Interviewer: A tyrosine sits at the centre of this site on a Clostridium spore coat protein, with both helices of a 65-residue minibinder lying against it.

The target sequence is MQKLELKSYLEERDIYILNGKTNKVKEQNLEGTFNQIENIVLFHNRMGCYKENLLPRIGASIGREIDNYNSQMILIGKYIKEIENKNNLNSIDFYLIRNGEMLLNKGRKALNHIYSNNYRKLIYRSMRNYEVCLSRVDENNLFVEENNKIFIGTIKYLAYNLKEHDIYSYIKKIKRKDIEFSIEEVIDYYIKIANLESDSKQYLRALCSYPNEEFKVLERYILKKIDTNEDRVLEMLYKAKRMDSRCLII

The starting binder is MIFENIAKHLENLIEKLKGAIKEAEKDGDEDLAKNRKDILKMVEEDLKAVLPLVKEEKAKEKKKQ

Predicted structure:
Amino acid sequence: MQKLELKSYLEERDIYILNGKTNKVKEQNLEGTFNQIENIVLFHNRMGCYKENLLPRIGASIGREIDNYNSQMILIGKYIKEIENKNNLNSIDFYLIRNGEMLLNKGRKALNHIYSNNYRKLIYRSMRNYEVCLSRVDENNLFVEENNKIFIGTIKYLAYNLKEHDIYSYIKKIKRKDIEFSIEEVIDYYIKIANLESDSKQYLRALCSYPNEEFKVLERYILKKIDTNEDRVLEMLYKAKRMDSRCLII
Amino acid sequence: MIFENIAKHLENLIEKLKGAIKEAEKDGDEDLAKNRKDILKMVEEDLKAVLPLVKEEKAKEKKKQ
Repeated sequence: MQKLELKSYLEERDIYILNGKTNKVKEQNLEGTFNQIENIVLFHNRMGCYKENLLPRIGASIGREIDNYNSQMILIGKYIKEIENKNNLNSIDFYLIRNGEMLLNKGRKALNHIYSNNYRKLIYRSMRNYEVCLSRVDENNLFVEENNKIFIGTIKYLAYNLKEHDIYSYIKKIKRKDIEFSIEEVIDYYIKIANLESDSKQYLRALCSYPNEEFKVLERYILKKIDTNEDRVLEMLYKAKRMDSRCLII
Repeated sequence: MIFENIAKHLENLIEKLKGAIKEAEKDGDEDLAKNRKDILKMVEEDLKAVLPLVKEEKAKEKKKQ
């Protein structure tokens, strides 16, 4: 029932949920990337003010990512300090002896940048405007046809959040490819066409610079949520480090 | 021996990456090969850092014998 009402809200705004319709993207270049940014902004504009008191409930994520980053930093920092007292070091401990302080400095720098660039103002804007994220915003889940109708594959992760997080989600997808254009060009284009202020630009630059993939592997390892051998964890860490380096701006 | 074991883990990963690079090159996937080469360099730098510690560990073990 709640999905049906949400479907009606979307269709009134020329947004359609389709199963089985495919969008083929053959190359990742700057023009194609800019087009997808335009599609994401069009989606955000058509969603308007989605007010739950009159419409079905959706998720809420406002501020959760930054809270989670702060918790990650504390957890990983504590683990690194405890290495000093270990009698038997493993290869993950050695990885952290070599790489841990630089990693924590990158995370701290990114978080400090967010707080220094009006983070509370972005939170208030998102809440006041009832901003929503689709979360799955790559070309396979969000596309626009020539008649200007929006098609989406899933709304499972639709949630209140700073709309910048959809751009960050898209950036995380495209950084997995060896692209020949800078992530800063993508951010600048988004800020321009969404008519956003410098605060949003600095927020995205900081999100891109936070070592998200490396911290996720470490957090899961420390919390004993990875059920695999030491060699596999080590491989995951170096791969994550390489992935994060593609977006390092700050 | 702690550091010798750490070095073995890094060496295992290096061997795996070298094989994976050859596979990517055989398939003509230049982007994947470059990505794996960048990872390999990171691992090699850390192996280089552990080798002096292995030497010190082996010397200390010989004195105990």

What are we judging from?

Designer: The structures are predicted, and every verdict on binding is computed from them rather than measured. That tyrosine is the target's Tyr238. Every residue we name above 65 is the target's, and the rest are the binder's. Each round mutates the parent, the best design so far.

Interviewer: What would you expect from isoleucine 2 to serine, glutamate 45 to glutamine and aspartate 46 to tyrosine?

Designer: Ile2, in helix 1, rests on Leu89. In helix 2, Glu45 grazes Arg98, while Asp46 forms a salt bridge with Arg98 and hydrogen bonds with Asn99 and Tyr238. Expect much weaker binding. No reliable pose emerges, so the loss of Asp46's polar network is only one suspect.

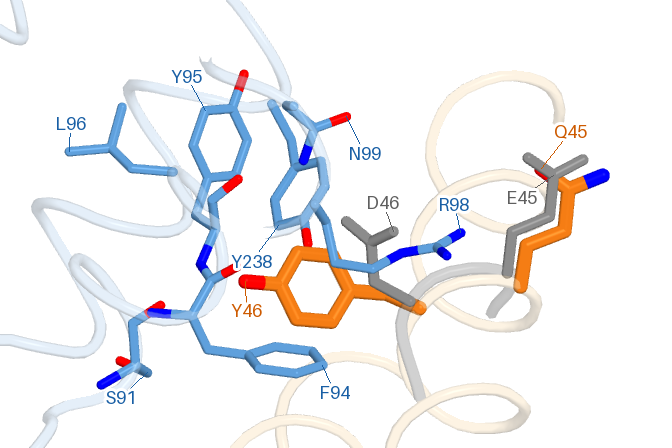
Aspartate 46 to tyrosine and glutamate 45 to glutamine, with old side chains gray, new ones orange, and target residues including Arg98 and Tyr238 blue. The close-ups each come from a single predicted structure, whose polar contacts are dashed; the text goes by what most predictions agree on, which may be fewer bonds.

Interviewer: Is the variant with isoleucine 6 to methionine, histidine 9 to isoleucine and aspartate 46 to glutamate predicted to bind better?

Designer: In helix 1, Ile6 nestles among Leu89, Asn90, Ser91 and Phe94, and His9 hydrogen-bonds to Asp231. Asp46 pairs with Arg98. No, predicted worse, with no dependable placement. Glutamate keeps the charge but may reach too far, though either other mutation could be responsible.

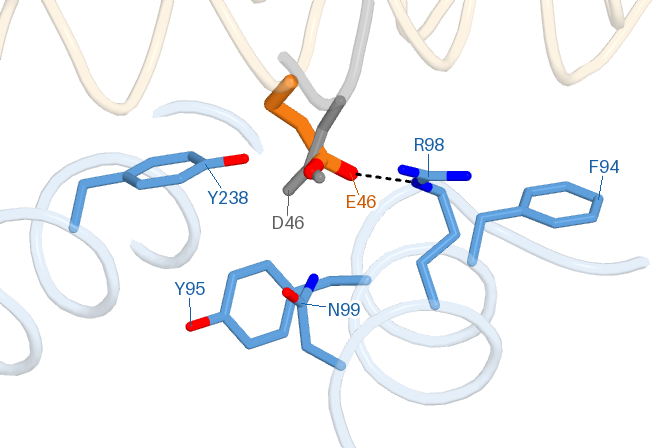
Aspartate 46 to glutamate, beside the target's Arg98, Asn99 and Tyr238.

Interviewer: Tell me plainly whether isoleucine 6 to glutamine, alone in that patch by Phe94, helps or harms.

Designer: It harms predicted binding greatly, leaving no trustworthy pose. A polar amide is probably a poor substitute for hydrocarbon against Leu89 and Phe94.

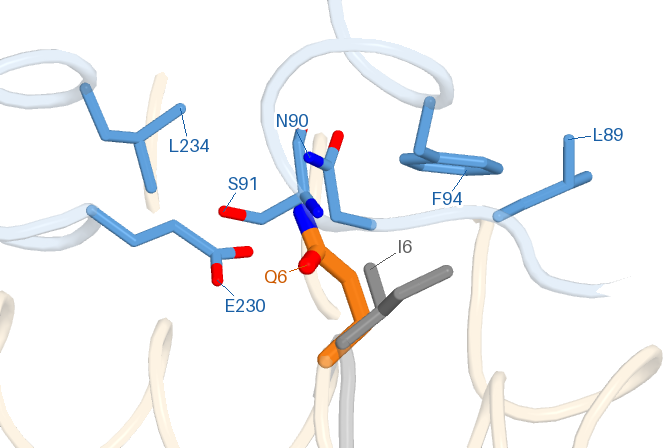
Isoleucine 6 to glutamine, near the target's Leu89, Ser91 and Phe94.

Interviewer: Met42, in helix 2, lies against Tyr238, Lys241 and Arg242. What would you expect from methionine 42 to leucine?

Designer: Expect much stronger binding. Leu42 meets the same neighbours, so the contacts alone don't explain it. Being less flexible, leucine may lose less freedom when it settles against the ring. This becomes the parent.

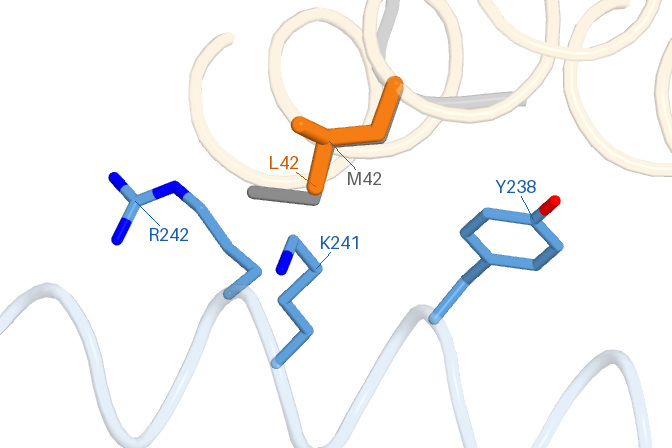
Methionine 42 to leucine, with the target's Tyr238, Lys241 and Arg242.

Interviewer: Do lysine 16 to phenylalanine, alanine 49 to valine and valine 50 to isoleucine give a better predicted binder?

Designer: Lys16, in helix 1, forms a salt bridge with Glu235. In helix 2, Ala49 touches Arg98 and Val50 touches Phe94. No, predicted comparable, so the parent stays. Each replacement keeps its partner, and extra hydrophobic surface may offset the lost salt bridge.

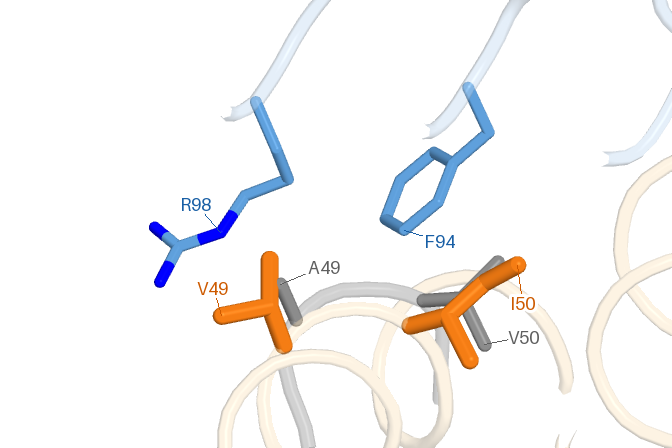
Alanine 49 to valine and valine 50 to isoleucine, by the target's Phe94 and Arg98.

Interviewer: Do isoleucine 39 to valine and glutamate 44 to glutamine help or harm?

Designer: Both are in helix 2, where Ile39 meets Tyr238, Lys239 and Arg242, and Glu44 has no lasting target contact. They help predicted binding, and both join Leu42 in the parent. Val39 keeps those neighbours, and Gln44 stays unengaged. An easier fit or the removal of a negative charge could explain it, but the contacts don't say which.

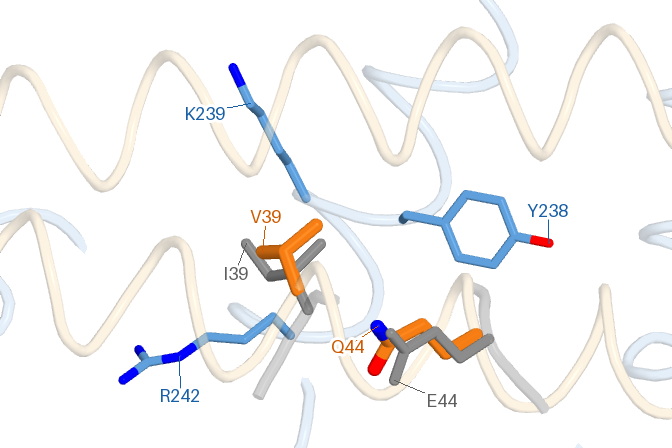
Isoleucine 39 to valine and glutamate 44 to glutamine, with the target's Tyr238, Lys239 and Arg242.

Interviewer: What would you expect from isoleucine 6 to glutamine, leucine 42 to serine and glutamate 45 to isoleucine?

Designer: Ile6 covers Phe94, Leu42 covers Tyr238, and Glu45 brushes Arg98. Expect far weaker binding, without a reliable pose. Gln6 is damaging alone in the earlier prediction, and a small polar serine probably gives up packing at the other end too.

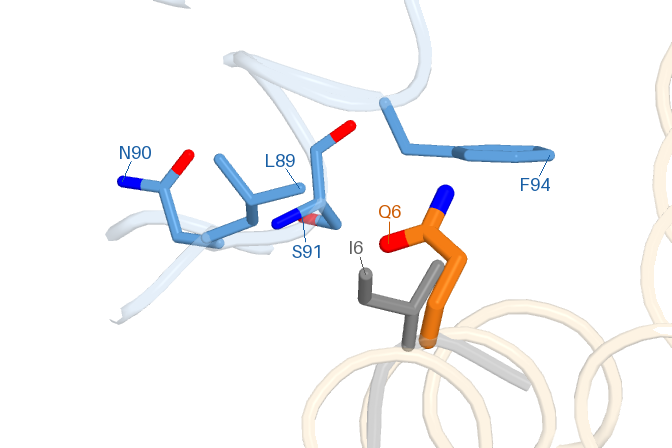
Isoleucine 6 to glutamine, among the target's Leu89, Asn90, Ser91 and Phe94.

Interviewer: Is binding predicted to improve with isoleucine 6 to serine, lysine 34 to methionine and asparagine 35 to histidine?

Designer: Ile6 sits on the Phe94 patch. In helix 2, Lys34 lies near the similarly charged Arg242, while Asn35 touches that arginine and hydrogen-bonds to Asp178. No, predicted far worse, and the placement is uncertain. Lost packing at position 6 plausibly outweighs any relief of repulsion, though His35 may contribute.

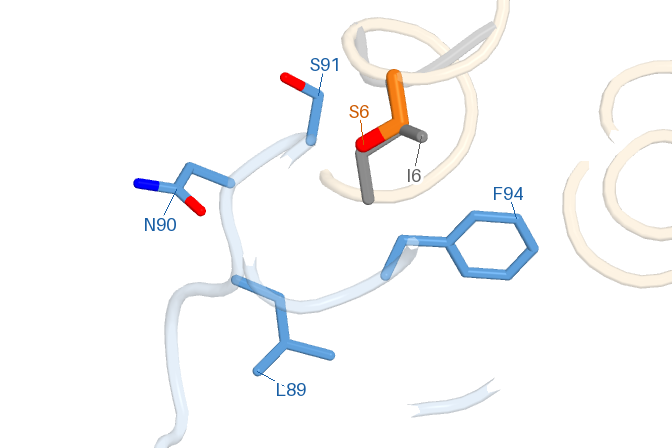
Isoleucine 6 to serine, near the target's Leu89 and Phe94.

Interviewer: Tell me whether arginine 36 to glutamine, leucine 42 to tryptophan and valine 43 to isoleucine help or harm.

Designer: Arg36 lies against Lys239 despite their like charges, while Leu42 and Val43 both touch Tyr238. They harm predicted binding severely, and no convincing pose remains. Two larger side chains may overcrowd the tyrosine.

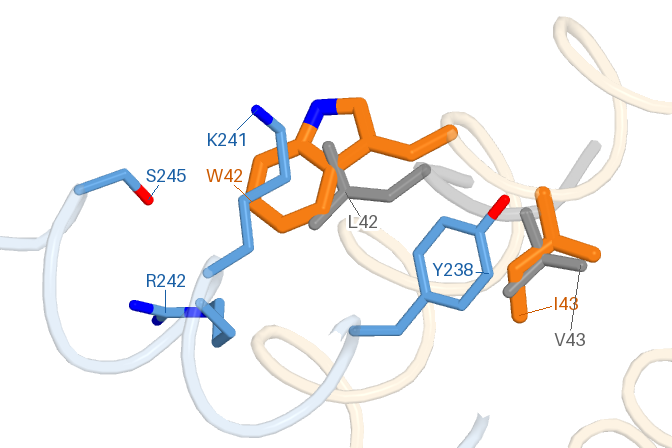
Leucine 42 to tryptophan and valine 43 to isoleucine, around the target's Tyr238, Lys241 and Arg242.

Interviewer: What would you expect from histidine 9 to leucine with valine 50 to glutamate?

Designer: His9 touches Ser91 and Glu230 besides bonding to Asp231, and Val50 leans on Phe94. Expect much weaker binding. The binder shifts: Leu9 meets Ser91, Phe94 and Leu234, Glu50 forms a salt bridge with Arg98, and Ile2 and Ile6 leave Leu89. The new contacts apparently cannot replace the original fit.

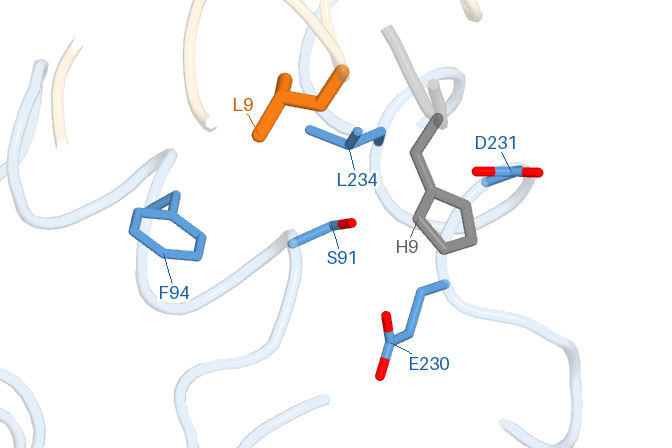
Histidine 9 to leucine, with the target's Ser91, Phe94, Asp231 and Leu234.

Interviewer: Is leucine 10 to valine with leucine 13 to methionine the better predicted binder?

Designer: Both leucines reach Tyr238 from helix 1, and Leu13 also meets Leu234 and Glu235. No, predicted far worse. The binder lands elsewhere, with Met13 on Asp67, Asn70 and Ser71, and Val10 skimming Asp67. One or both leucines probably help seat it around the tyrosine.

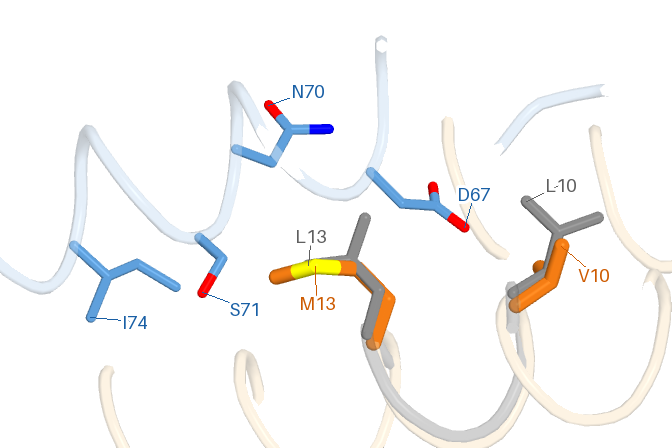
Leucine 10 to valine and leucine 13 to methionine, with the target's Asp67, Asn70 and Ser71.

Interviewer: Do isoleucine 2 to serine, lysine 16 to phenylalanine and valine 50 to glutamate help or harm?

Designer: The originals contact Leu89, Glu235 and Phe94, respectively. The mutations harm modelled binding greatly. Ser2 only grazes Phe94, Phe16 touches Glu235 without a salt bridge, and Glu50 pairs with Arg98. Since Phe16 also appears in a comparable variant, I suspect lost hydrophobic packing at position 2 or 50.

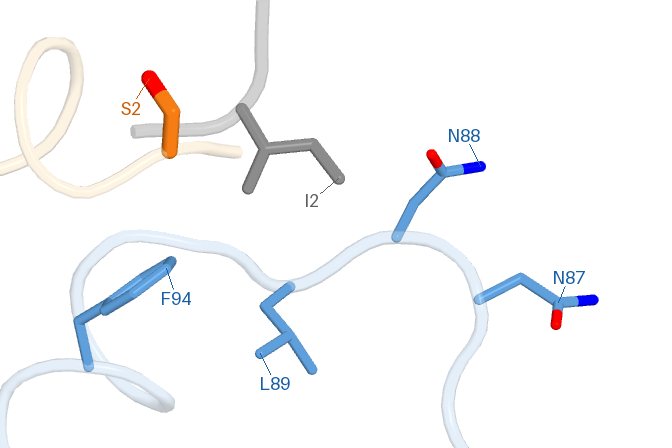
Isoleucine 2 to serine, near the target's Asn88, Leu89 and Phe94.

Interviewer: What would you expect from isoleucine 6 to leucine, glutamate 45 to arginine and alanine 49 to valine?

Designer: Ile6 spans the patch from Leu89 to Phe94, and the other two border Arg98. Expect far weaker binding. Leu6 keeps only Phe94, Arg45 finds no steady partner, Val49 stays on Arg98, and Leu42 loses Tyr238. Isoleucine's branching may matter, although a positive charge near Arg98 could also hurt.

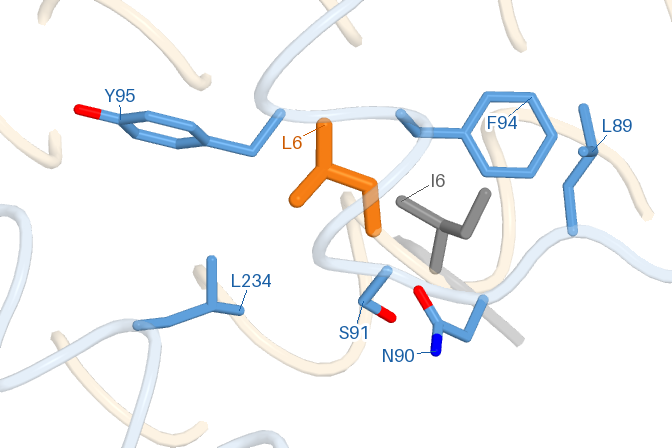
Isoleucine 6 to leucine, with the target's Leu89, Ser91 and Phe94.

Interviewer: Are isoleucine 2 to glutamine, isoleucine 6 to tyrosine and aspartate 31 to asparagine predicted to beat the parent?

Designer: Both isoleucines touch Leu89, and Asp31, in helix 2, just reaches Asp178. No, predicted much worse. Gln2 moves to Phe94, Tyr6 hydrogen-bonds to Tyr238, and Asn31 remains marginal. Leu13 loses Leu234 and Leu42 loses Tyr238, suggesting that the bulky ring disturbs the central packing.

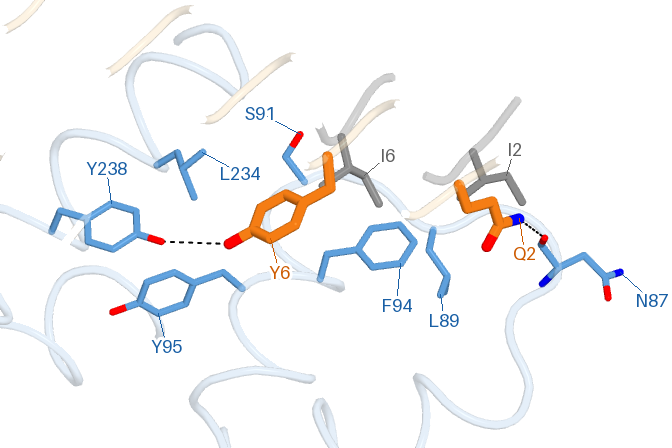
Isoleucine 6 to tyrosine and isoleucine 2 to glutamine, with the target's Leu89, Phe94 and Tyr238.

Interviewer: Asp46 links Arg98, Asn99 and Tyr238. Tell me plainly whether aspartate 46 to isoleucine helps or harms.

Designer: Neither, really, in the prediction, and the parent stays. But the binder adopts a different pose, with Ile46 against Tyr115, Tyr119 and Arg120, so this doesn't show that the original site accepts isoleucine. Aspartate may help specify where the binder sits.

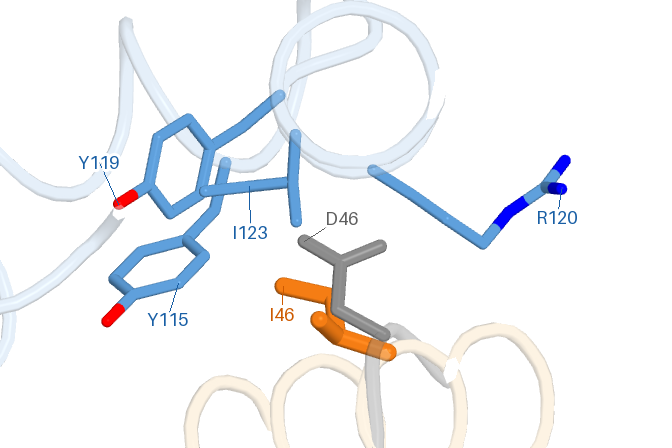
Aspartate 46 to isoleucine, with the target's Tyr115, Tyr119 and Arg120.

Interviewer: What would you expect from isoleucine 2 to threonine, leucine 13 to phenylalanine and leucine 42 to isoleucine?

Designer: Ile2 rests on Leu89, and both leucines flank Tyr238. Expect much weaker binding. The pose slips, and none of the replacements holds a steady contact. Shape around the tyrosine seems to matter beyond hydrophobicity, though no mutation is isolated.

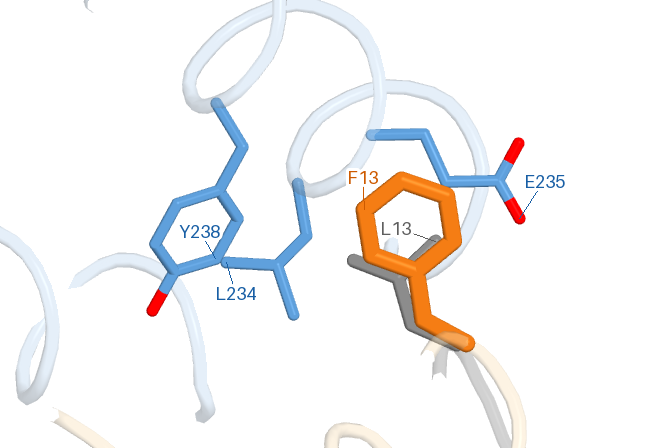
Leucine 13 to phenylalanine, beside the target's Leu234, Glu235 and Tyr238.

Interviewer: Do phenylalanine 3 to tyrosine, histidine 9 to lysine and aspartate 29 to asparagine make a better predicted binder?

Designer: Phe3 lightly brushes Leu89 and Phe94, His9 hydrogen-bonds to Asp231, and Asp29, in a loop, has no regular target partner. Yes, predicted better, and all three carry forward. Tyr3 settles on Leu89 as Ile6 leaves it, Lys9 touches Glu230 and forms a salt bridge with Asp231, and Asn29 stays free. A positive charge plausibly suits that acidic pair, but the credit can't be divided.

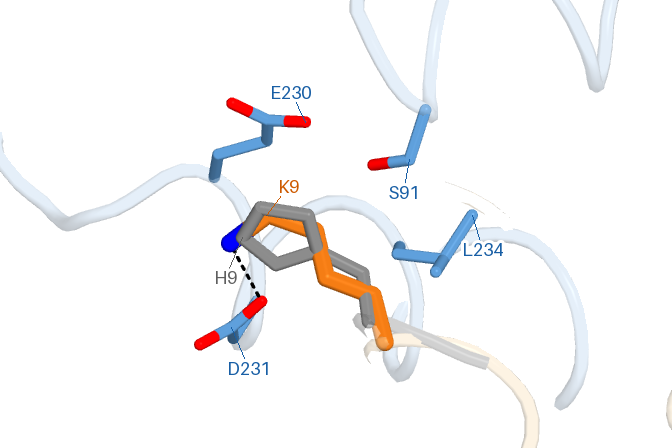
Histidine 9 to lysine, by the target's Glu230 and Asp231.

Interviewer: Which design comes out best overall?

Designer: That one, carrying Tyr3, Lys9, Asn29, Val39, Leu42 and Gln44. It is predicted to bind far better than the start, with a confidently modelled interface.

Its sequence is MIYENIAKKLENLIEKLKGAIKEAEKDGNEDLAKNRKDVLKLVQEDLKAVLPLVKEEKAKEKKKQ

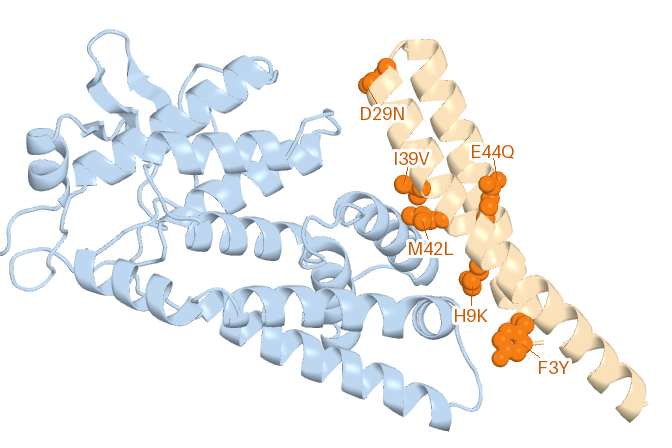
The final complex, with the target pale blue, the binder pale orange, and side chains that differ from the start as orange spheres.

Interviewer: So what does this target want from a binder?

Designer: The predictions favor modestly sized aliphatic side chains around the target's Tyr238: Leu10, Leu13, Val39, Val43 and Leu42, the only improvement isolated by a single mutation. They also favor hydrophobic cover for the Leu89 and Phe94 patch, supplied by Ile2, Tyr3, Ile6 and Val50.

Around that packing, the favored design matches charges, with Lys9 at Asp231, Lys16 at Glu235 and Asp46 at Arg98, though the Lys16 bridge looks replaceable. Asn35 and Asp46 add hydrogen bonds.

Avoid replacing Ile6, especially with something polar, since every variant that changes it is predicted worse. On evidence from combined mutations only, also avoid polar residues at position 2, large aromatics at 13 or 42, and glutamate at 50. In these models, a new salt bridge or hydrogen bond does not rescue a design whose hydrophobic packing has slipped.